# Varying a nanobody against a cyanobacterial Hfq-related protein

The starting design is a nanobody that sits against strands and loops of its target, an Hfq-related domain-containing protein from Cyanobacteriota. All structures and binding effects here come from computation, not measurement.

Target sequence: MQSFFERRGPRLDTTLPSVRHVQELIRIRTPVNVVLLSGKEFDGIIRWQDSHYLAMSTEPGTPLLLISLAAVASLRALS

Starting nanobody: EVQLVESGGGVVQPGGSLRLSCVASRIDFRKNMFAWYRQTPGNQRDWLATISVTGRRKYADSVKGRFTVSRDNAKNTVYLQMNSLRPEDTALYYCRDIRFEYWGQGTLVTVSS

The two are predicted to dock like this:
């Protein structure tokens, strides 16, 4: 029986090519451009992801920007 | 290992201008973002400006309209053009690469009347 140590909820599905692509961008710290459905854009480094959010460093020395995956229109490597 | 070397600091009168340079080596400059910071004694480093791979720029409110960040990919150099300098701009100025988060050694700017 699963215990207190395992969460029973959505997990990051690493079988998805999109998830694996973002994992590689995180690993190599590739700069990305993210465009939101609102049209707002961010350039930065994705530091981590989970099933709901991307955490992006855009202005060093400020808190990470958490971007809801549901709000993302596009994500593009800048290199 | 990434190496960042700032230069161009010096003594200037209020209202004057300086251009700082940050030369980066051992890094794929074209695939990196850079930022400028400054620090006064006893305080943390304050973010001033960031320039992206594509040349998109962002500025802190305290310097917007007076400072301009730019980059020259052919020279592996990031610039900070500082205009309308004030005594409160006196600080040690650092560049930083955002991708790997290395710091330069800093260049001193003194604005004195």
């Amino acid at each position: 029986m699963q215990s207190f140590f395992e969460r029973r909820g959505p997990r990051l599905d690493t079988t998805l090519p999109s998830v694996r692509h973002v994992q590689e961008l995180i690993r190599i710290r590739t700069p990305v451009n993210v465009v939101l459905l609102s049209g707002k854009e961010f350039d930065g480094i994705i530091r981590w992801q989970d099933s709901h959010y991307l955490a992006m460093s855009t202005e060093p020395g400020t808190p990470l920007l958490l971007i809801s995956l549901a709000a993302v229109a596009s994500l593009r490597a800048l290199s | 290992e990434v190496q960042l070397v700032e230069s161009g600091g010096g003594v200037v009168q209020p209202g004057g201008s300086l251009r700082l340079s940050c030369v980066a080596s051992r890094i794929d400059f074209r695939k990196n973002m850079f930022a400028w910071y400054r620090q006064t004694p006893g305080n943390q480093r304050d973010w001033l400006a960031t320039i992206s791979v594509t040349g998109r720029r962002k500025y802190a409110d305290s310097v917007k309209g007076r400072f301009t960040v730019s980059r020259d990919n052919a020279k592996n150099t990031v610039y900070l053009q500082m205009n309308s300098l004030r005594p409160e701009d006196t600080a040690l100025y650092y560049c930083r690469d955002i991708r790997f988060e290395y710091w330069g050694q800093g260049t001193l700017v003194t604005v004195s009347s």

Numbering runs sequentially along each chain, with no antibody scheme. CDR3 meets the target's I28 to P31 stretch, R47 and P60, while CDR1 and CDR2 gather around the target's P31 and D43. Framework residues Y37 and W47 reach the target's P60 and E59.

Every replacement is in the nanobody. Each variant is compared with the parent sequence, the best design so far, which stays in place unless the variant outperforms it.

1. Q: K31 touches the target's S79, while R99 hydrogen-bonds to target I28 and R29 and rests against P31 and I45. What does K31F/R99D do?

A: Predicted binding is much weaker, and the nanobody cannot be placed reliably. Aspartate is probably too short to reach the backbone that arginine holds.

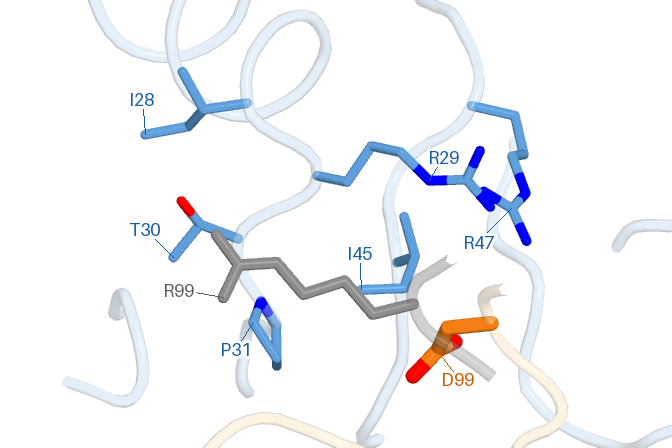
R99D beside target I28, R29 and P31, with the old side chain gray, the new one orange and target residues blue. These views use one predicted model apiece and draw its polar contacts as dashes; the description keeps to bonds found in a majority of the models.

2. Q: How does K31Q/R99D fare, with glutamine replacing the lysine beside target S79?

A: Predicted affinity is again far lower, with no dependable pose. Two different residues at 31 give the same result, casting suspicion on the shared R99D.

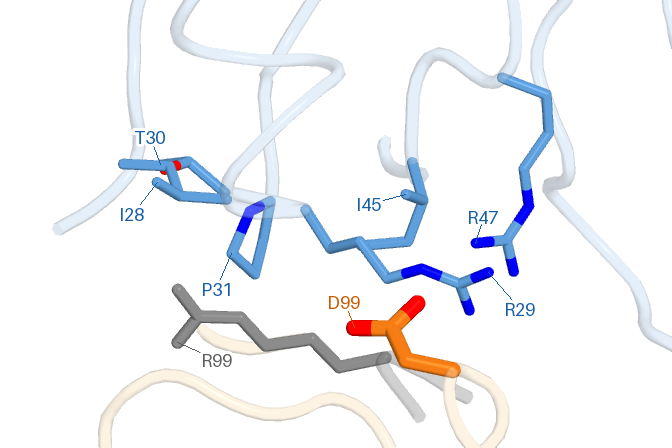
R99D laid onto the parent's pose, near target I28, R29 and P31.

3. Q: R56 and K58 form salt bridges with the target's D43 and E59, respectively. What about R56L/K58R?

A: The pair is predicted to diminish binding, and its placement is uncertain. Arginine keeps the charge at 58, but leucine cannot pair with target D43, a plausible cost.

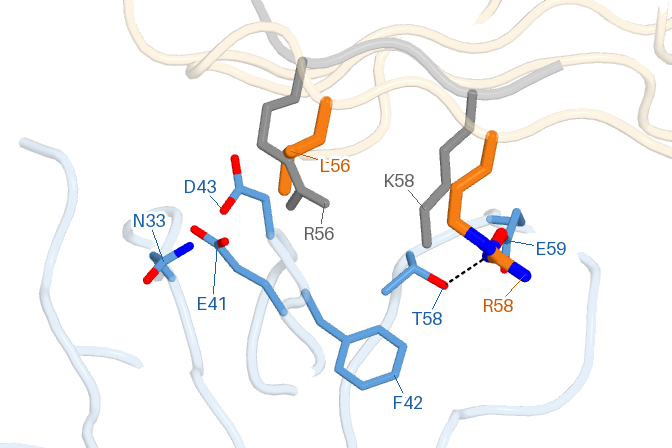
R56L/K58R near target D43 and E59.

4. Q: What happens when K58N/R99W changes the partners of target E59 and the I28–R29 backbone?

A: Predicted binding is sharply reduced, and no clear pose emerges. Two positive charges disappear together, so either loss could be responsible.

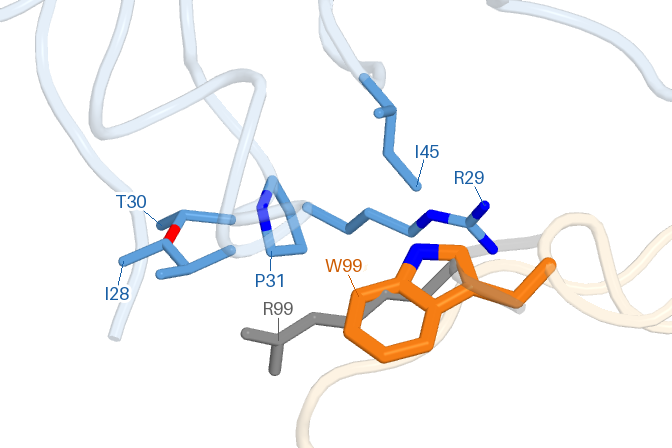
R99W beside target I28, R29 and P31.

5. Q: R96 grazes the target's P60, and R99 holds the target's I28–R29 backbone. What is the effect of R96Y/R99Q?

A: Predicted affinity is lower, without a trustworthy pose. Glutamine can donate hydrogen bonds but may lack arginine's reach.

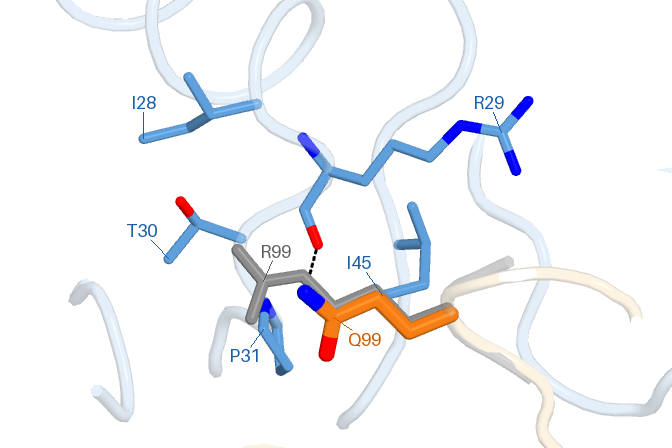
R99Q near target I28, R29 and I45.

6. Q: K58 pairs with target E59, and F100 lies against target R29. How does K58V/F100Q compare?

A: It is predicted to destabilize the complex severely, leaving the pose unresolved. A salt bridge and an aromatic face for the target's arginine are both removed, and either may matter.

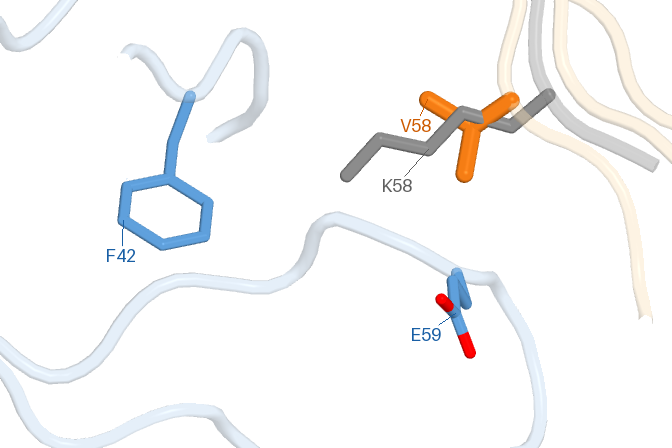
K58V with target F42 and E59.

7. Q: I98 contacts target P60 and hydrogen-bonds through its backbone to target R47, while F100 meets target R29. What comes of I98D/F100D?

A: Predicted binding is far weaker, with no reliable placement. Despite the nearby target arginines, short acids probably substitute poorly for two hydrophobic side chains.

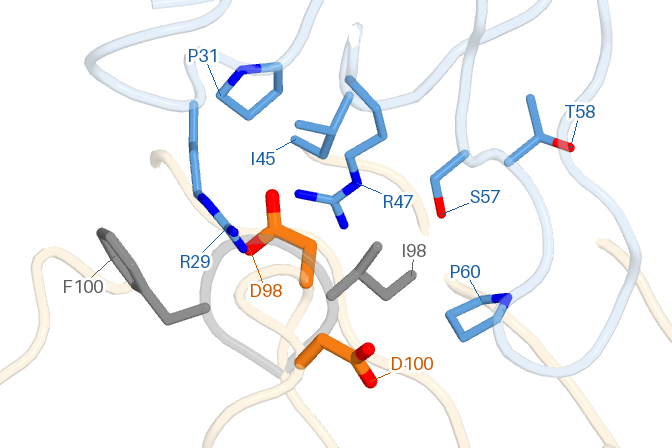
I98D/F100D laid onto the parent's pose, near target R29, R47 and P60.

8. Q: E101 forms a salt bridge with target R47, next to F100 on target R29. What does F100I/E101L bring?

A: Predicted affinity is much lower, and the pose is uncertain. Aliphatic side chains offer these arginines neither a ring nor an opposite charge, which may explain the drop.

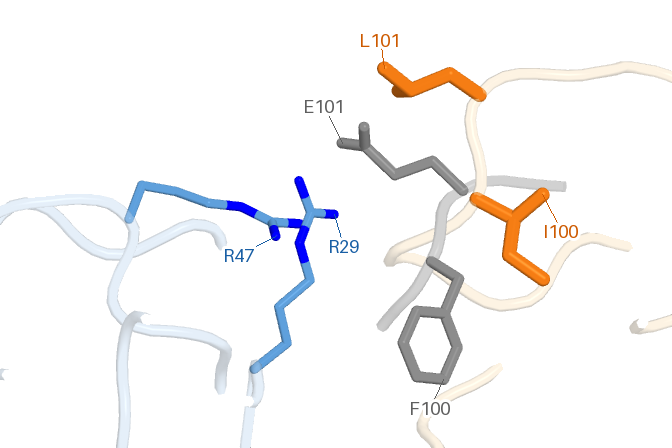
F100I/E101L laid onto the parent's pose, beside target R29 and R47.

9. Q: How does K31E/R99L perform, changing the contacts with target S79 and the I28–R29 backbone?

A: It is predicted to diminish binding greatly, with no settled pose. Leucine's side chain cannot hydrogen-bond, though the charge reversal at 31 may also contribute.

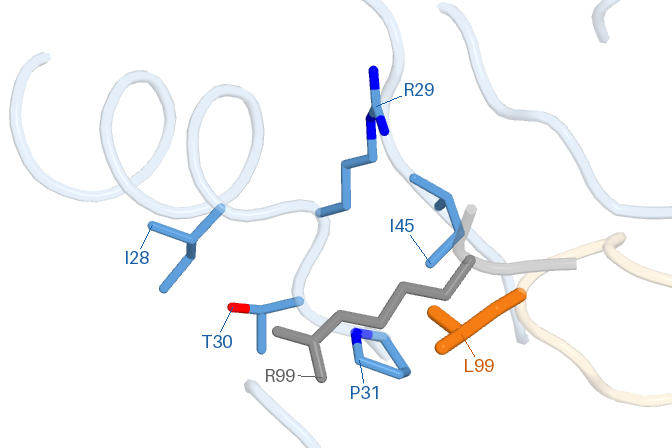
R99L near target I28, R29 and P31.

10. Q: S52 hydrogen-bonds to target D43, and T54 brushes target D43 and L78. What about S52D/T54R?

A: Predicted binding is strongly reduced, and the nanobody finds no definite position. Swapping a hydroxyl for an acid beside target D43 probably turns attraction into repulsion.

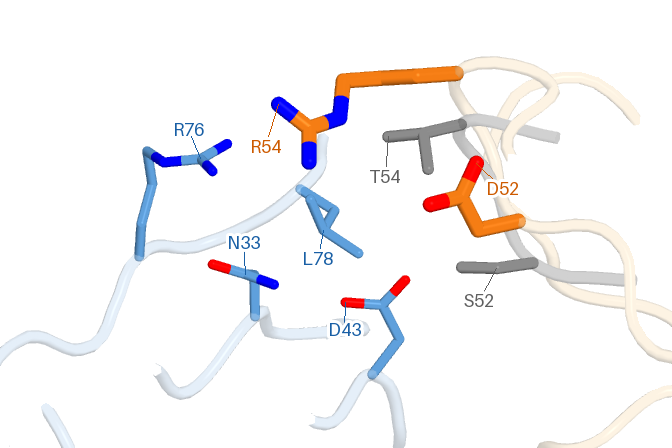
S52D/T54R with target D43, R76 and L78.

11. Q: V53 sits against target P31 and L78, and R96 lightly meets target P60. What does V53L/R96N do?

A: Predicted binding is essentially unchanged, so the parent sequence stays. L53 keeps both contacts and N96 rests on target P60, suggesting some freedom at both positions.

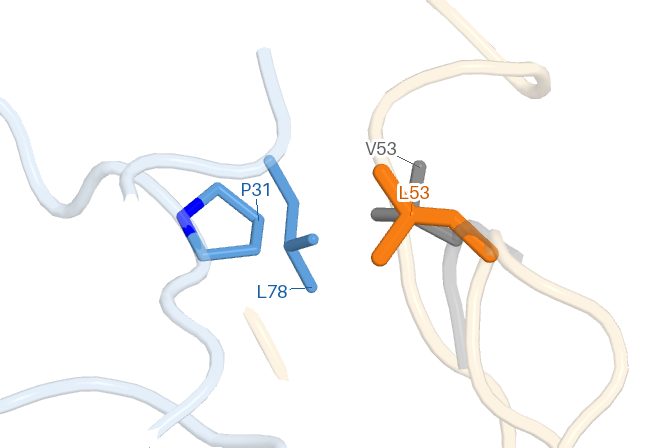
V53L beside target P31 and L78.

12. Q: A35 makes no lasting target contact, while R99 bonds to target I28 and R29. How does A35E/R99Y fare?

A: Predicted affinity is far lower, and no pose is convincing. Tyrosine probably cannot reproduce arginine's hydrogen bonds, and a new charge at 35 may carry its own cost.

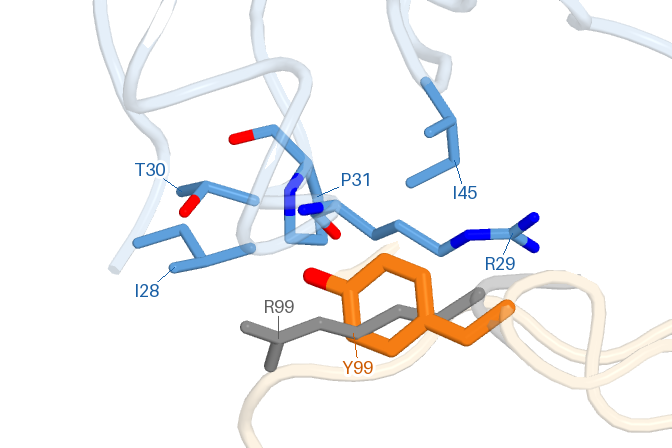
R99Y laid onto the parent's pose, near target I28, R29 and P31.

13. Q: What follows from R56L/R99I, which replaces the arginines facing target D43 and the I28–R29 backbone?

A: Predicted binding is much weaker, with no secure placement. Every variant lacking R99 has lost ground, which suggests a preference for arginine, although none changes it alone.

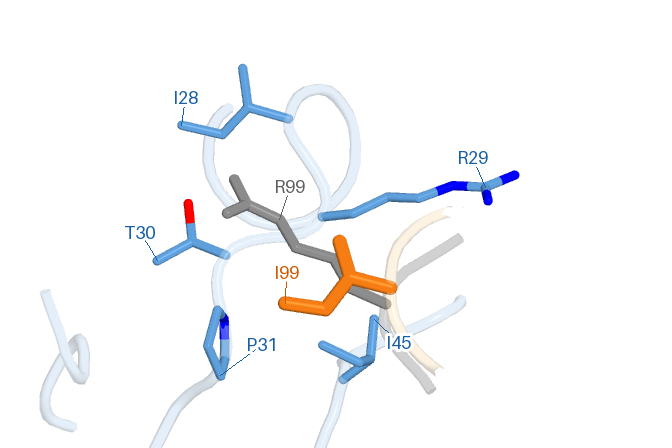
R99I with target I28, R29 and I45.

14. Q: R30 has no steady target partner, and E101 pairs with target R47. What is the effect of R30S/E101D?

A: The pair is predicted to destabilize the complex, and the pose is doubtful. Aspartate keeps the charge but, one carbon shorter, may not reach target R47 as well.

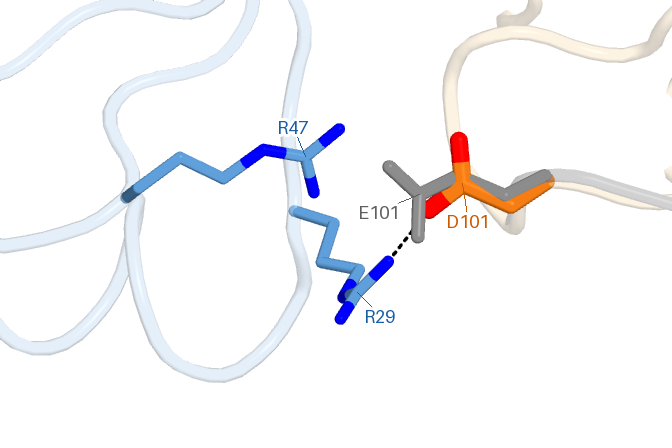
E101D near target R29 and R47.

15. Q: M33 lies on target P31, D43 and G44, while I98 meets target P60 and, through its backbone, R47. What does M33I/I98F do?

A: Predicted binding is improved, and this becomes the parent sequence. I33 keeps methionine's contacts, F98 spreads over target T58, E59 and P60, and R56 gains target E41. The broad ring may outweigh what is lost: the backbone bond to target R47, Y37's packing against target P60, and R99's against target P31 and I45. Neither replacement is tested alone.

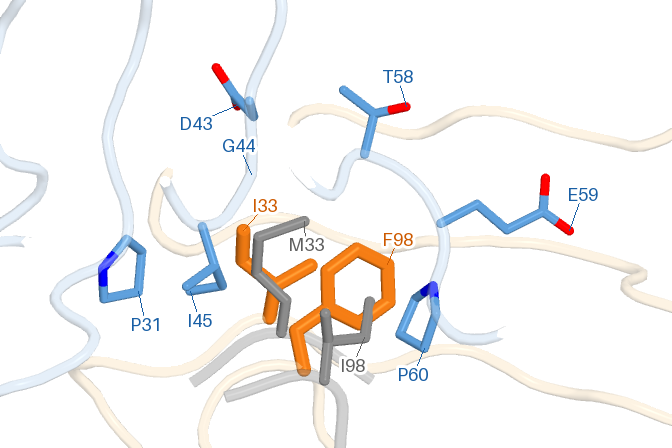
M33I/I98F among target P31, D43, G44, T58, E59 and P60.

16. Q: V53 touches target P31 and L78, and F98 covers target T58 to P60. How does V53S/F98L compare?

A: Predicted affinity is much lower, with no dependable pose. Both side chains shrink, probably leaving too little hydrophobic surface against the target.

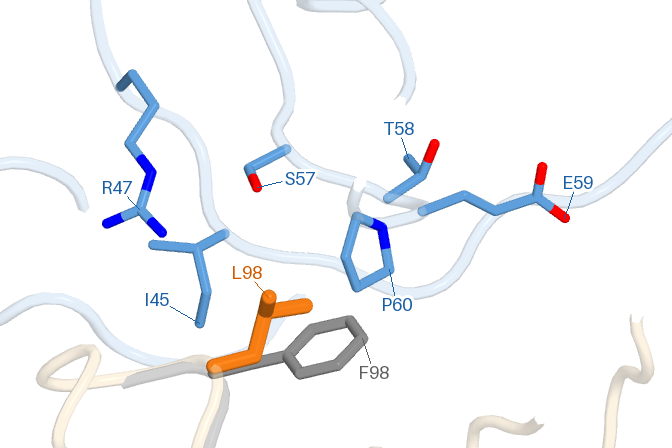
F98L near target T58, E59 and P60.

17. Q: N32 skims target P31, and R96 now rests on target P60. What comes of N32E/R96V?

A: The pair is predicted to boost binding and is carried forward. E32 makes no steady contact, and V96 stays against target P60. F98 gains target G44 and loses E59, while E101 gives up a salt bridge the parent made with target R29. Valine may suit the proline's nonpolar ring, though the contacts don't settle the cause.

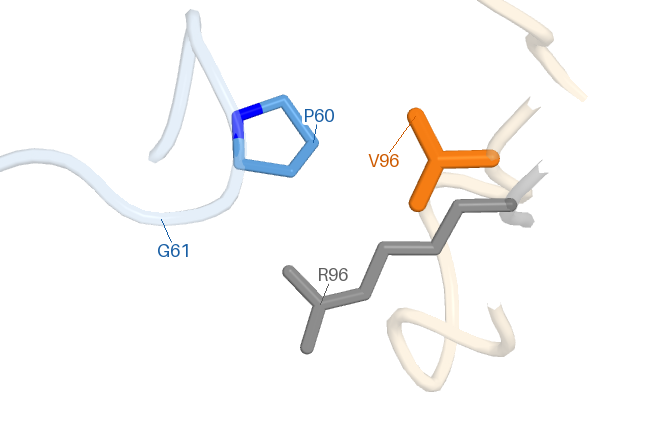
R96V beside target P60 and G61.

18. Q: Neither R30 nor D97 keeps steady contact with the target. What does R30S/D97E do?

A: Predicted binding is stronger, giving a new parent sequence. Neither new residue holds a target contact, so the interface doesn't explain the gain. Finding R30S here makes E101D the likelier cause of the loss in variant 14.

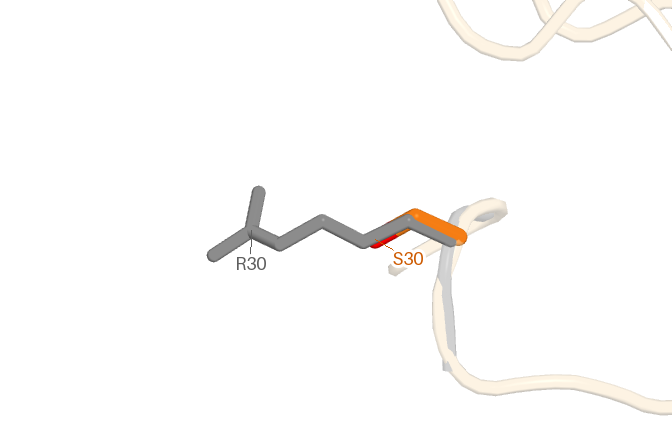
R30S, with no target residue close enough to draw.

19. Q: I33 lies on target P31, D43 and G44, and F98 on target G44, I45, T58 and P60. What about I33V/F98L?

A: Predicted binding is greatly reduced, and the pose shifts. V33 meets target P31 and L78, while L98 reaches only target P31. K31, Y37 and W47 lose their holds on target S79, P60 and E59, and R56 approaches the like-charged target R76. The smaller side chains seem unable to keep the nanobody seated.

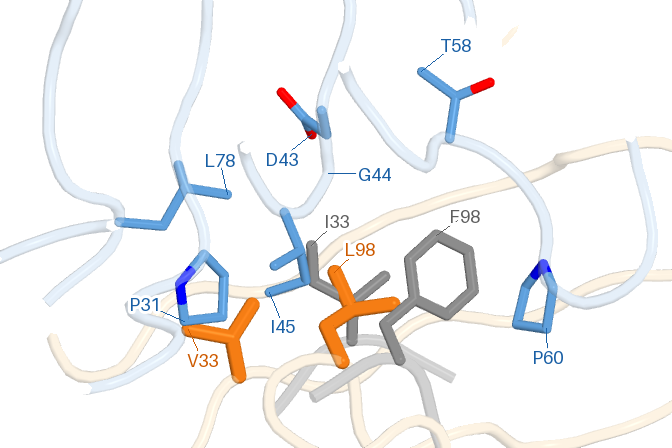
I33V/F98L with target P31, D43, G44, I45, T58 and P60.

The best design is variant 18, which carries R30S/N32E/M33I/R96V/D97E/I98F. Its predicted binding is much stronger than the starting design's, and its interface is modelled with confidence.

Final nanobody: EVQLVESGGGVVQPGGSLRLSCVASRIDFSKEIFAWYRQTPGNQRDWLATISVTGRRKYADSVKGRFTVSRDNAKNTVYLQMNSLRPEDTALYYCVEFRFEYWGQGTLVTVSS

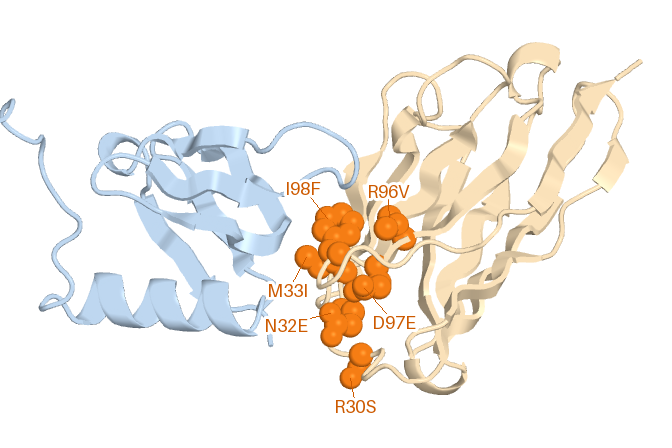
The final complex, target pale blue and nanobody pale orange, with side chains that differ from the start as orange spheres.

What does this target want? Replacements always came in pairs, so preferences at single positions are inferences. The predictions favor a hydrophobic center: phenylalanine at 98 across target G44, I45, T58 and P60, isoleucine at 33 over target P31, D43 and G44, and valine or leucine at 53 against target P31 and L78. V96, Y37 and W103 surround target P60, and W47 meets target E59.

Around that center, they favor arginine at 99 for the target's I28–R29 backbone, phenylalanine at 100 against target R29, and glutamate at 101 for target R47. Target D43 is served by S52's hydroxyl and R56's positive charge. K58 is retained, though its salt bridge is absent from the final model.

The predictions argue against replacing R99, putting acids at 52, 98 or 100, shortening or neutralizing E101, and trading F98 for leucine while shrinking 33 or 53.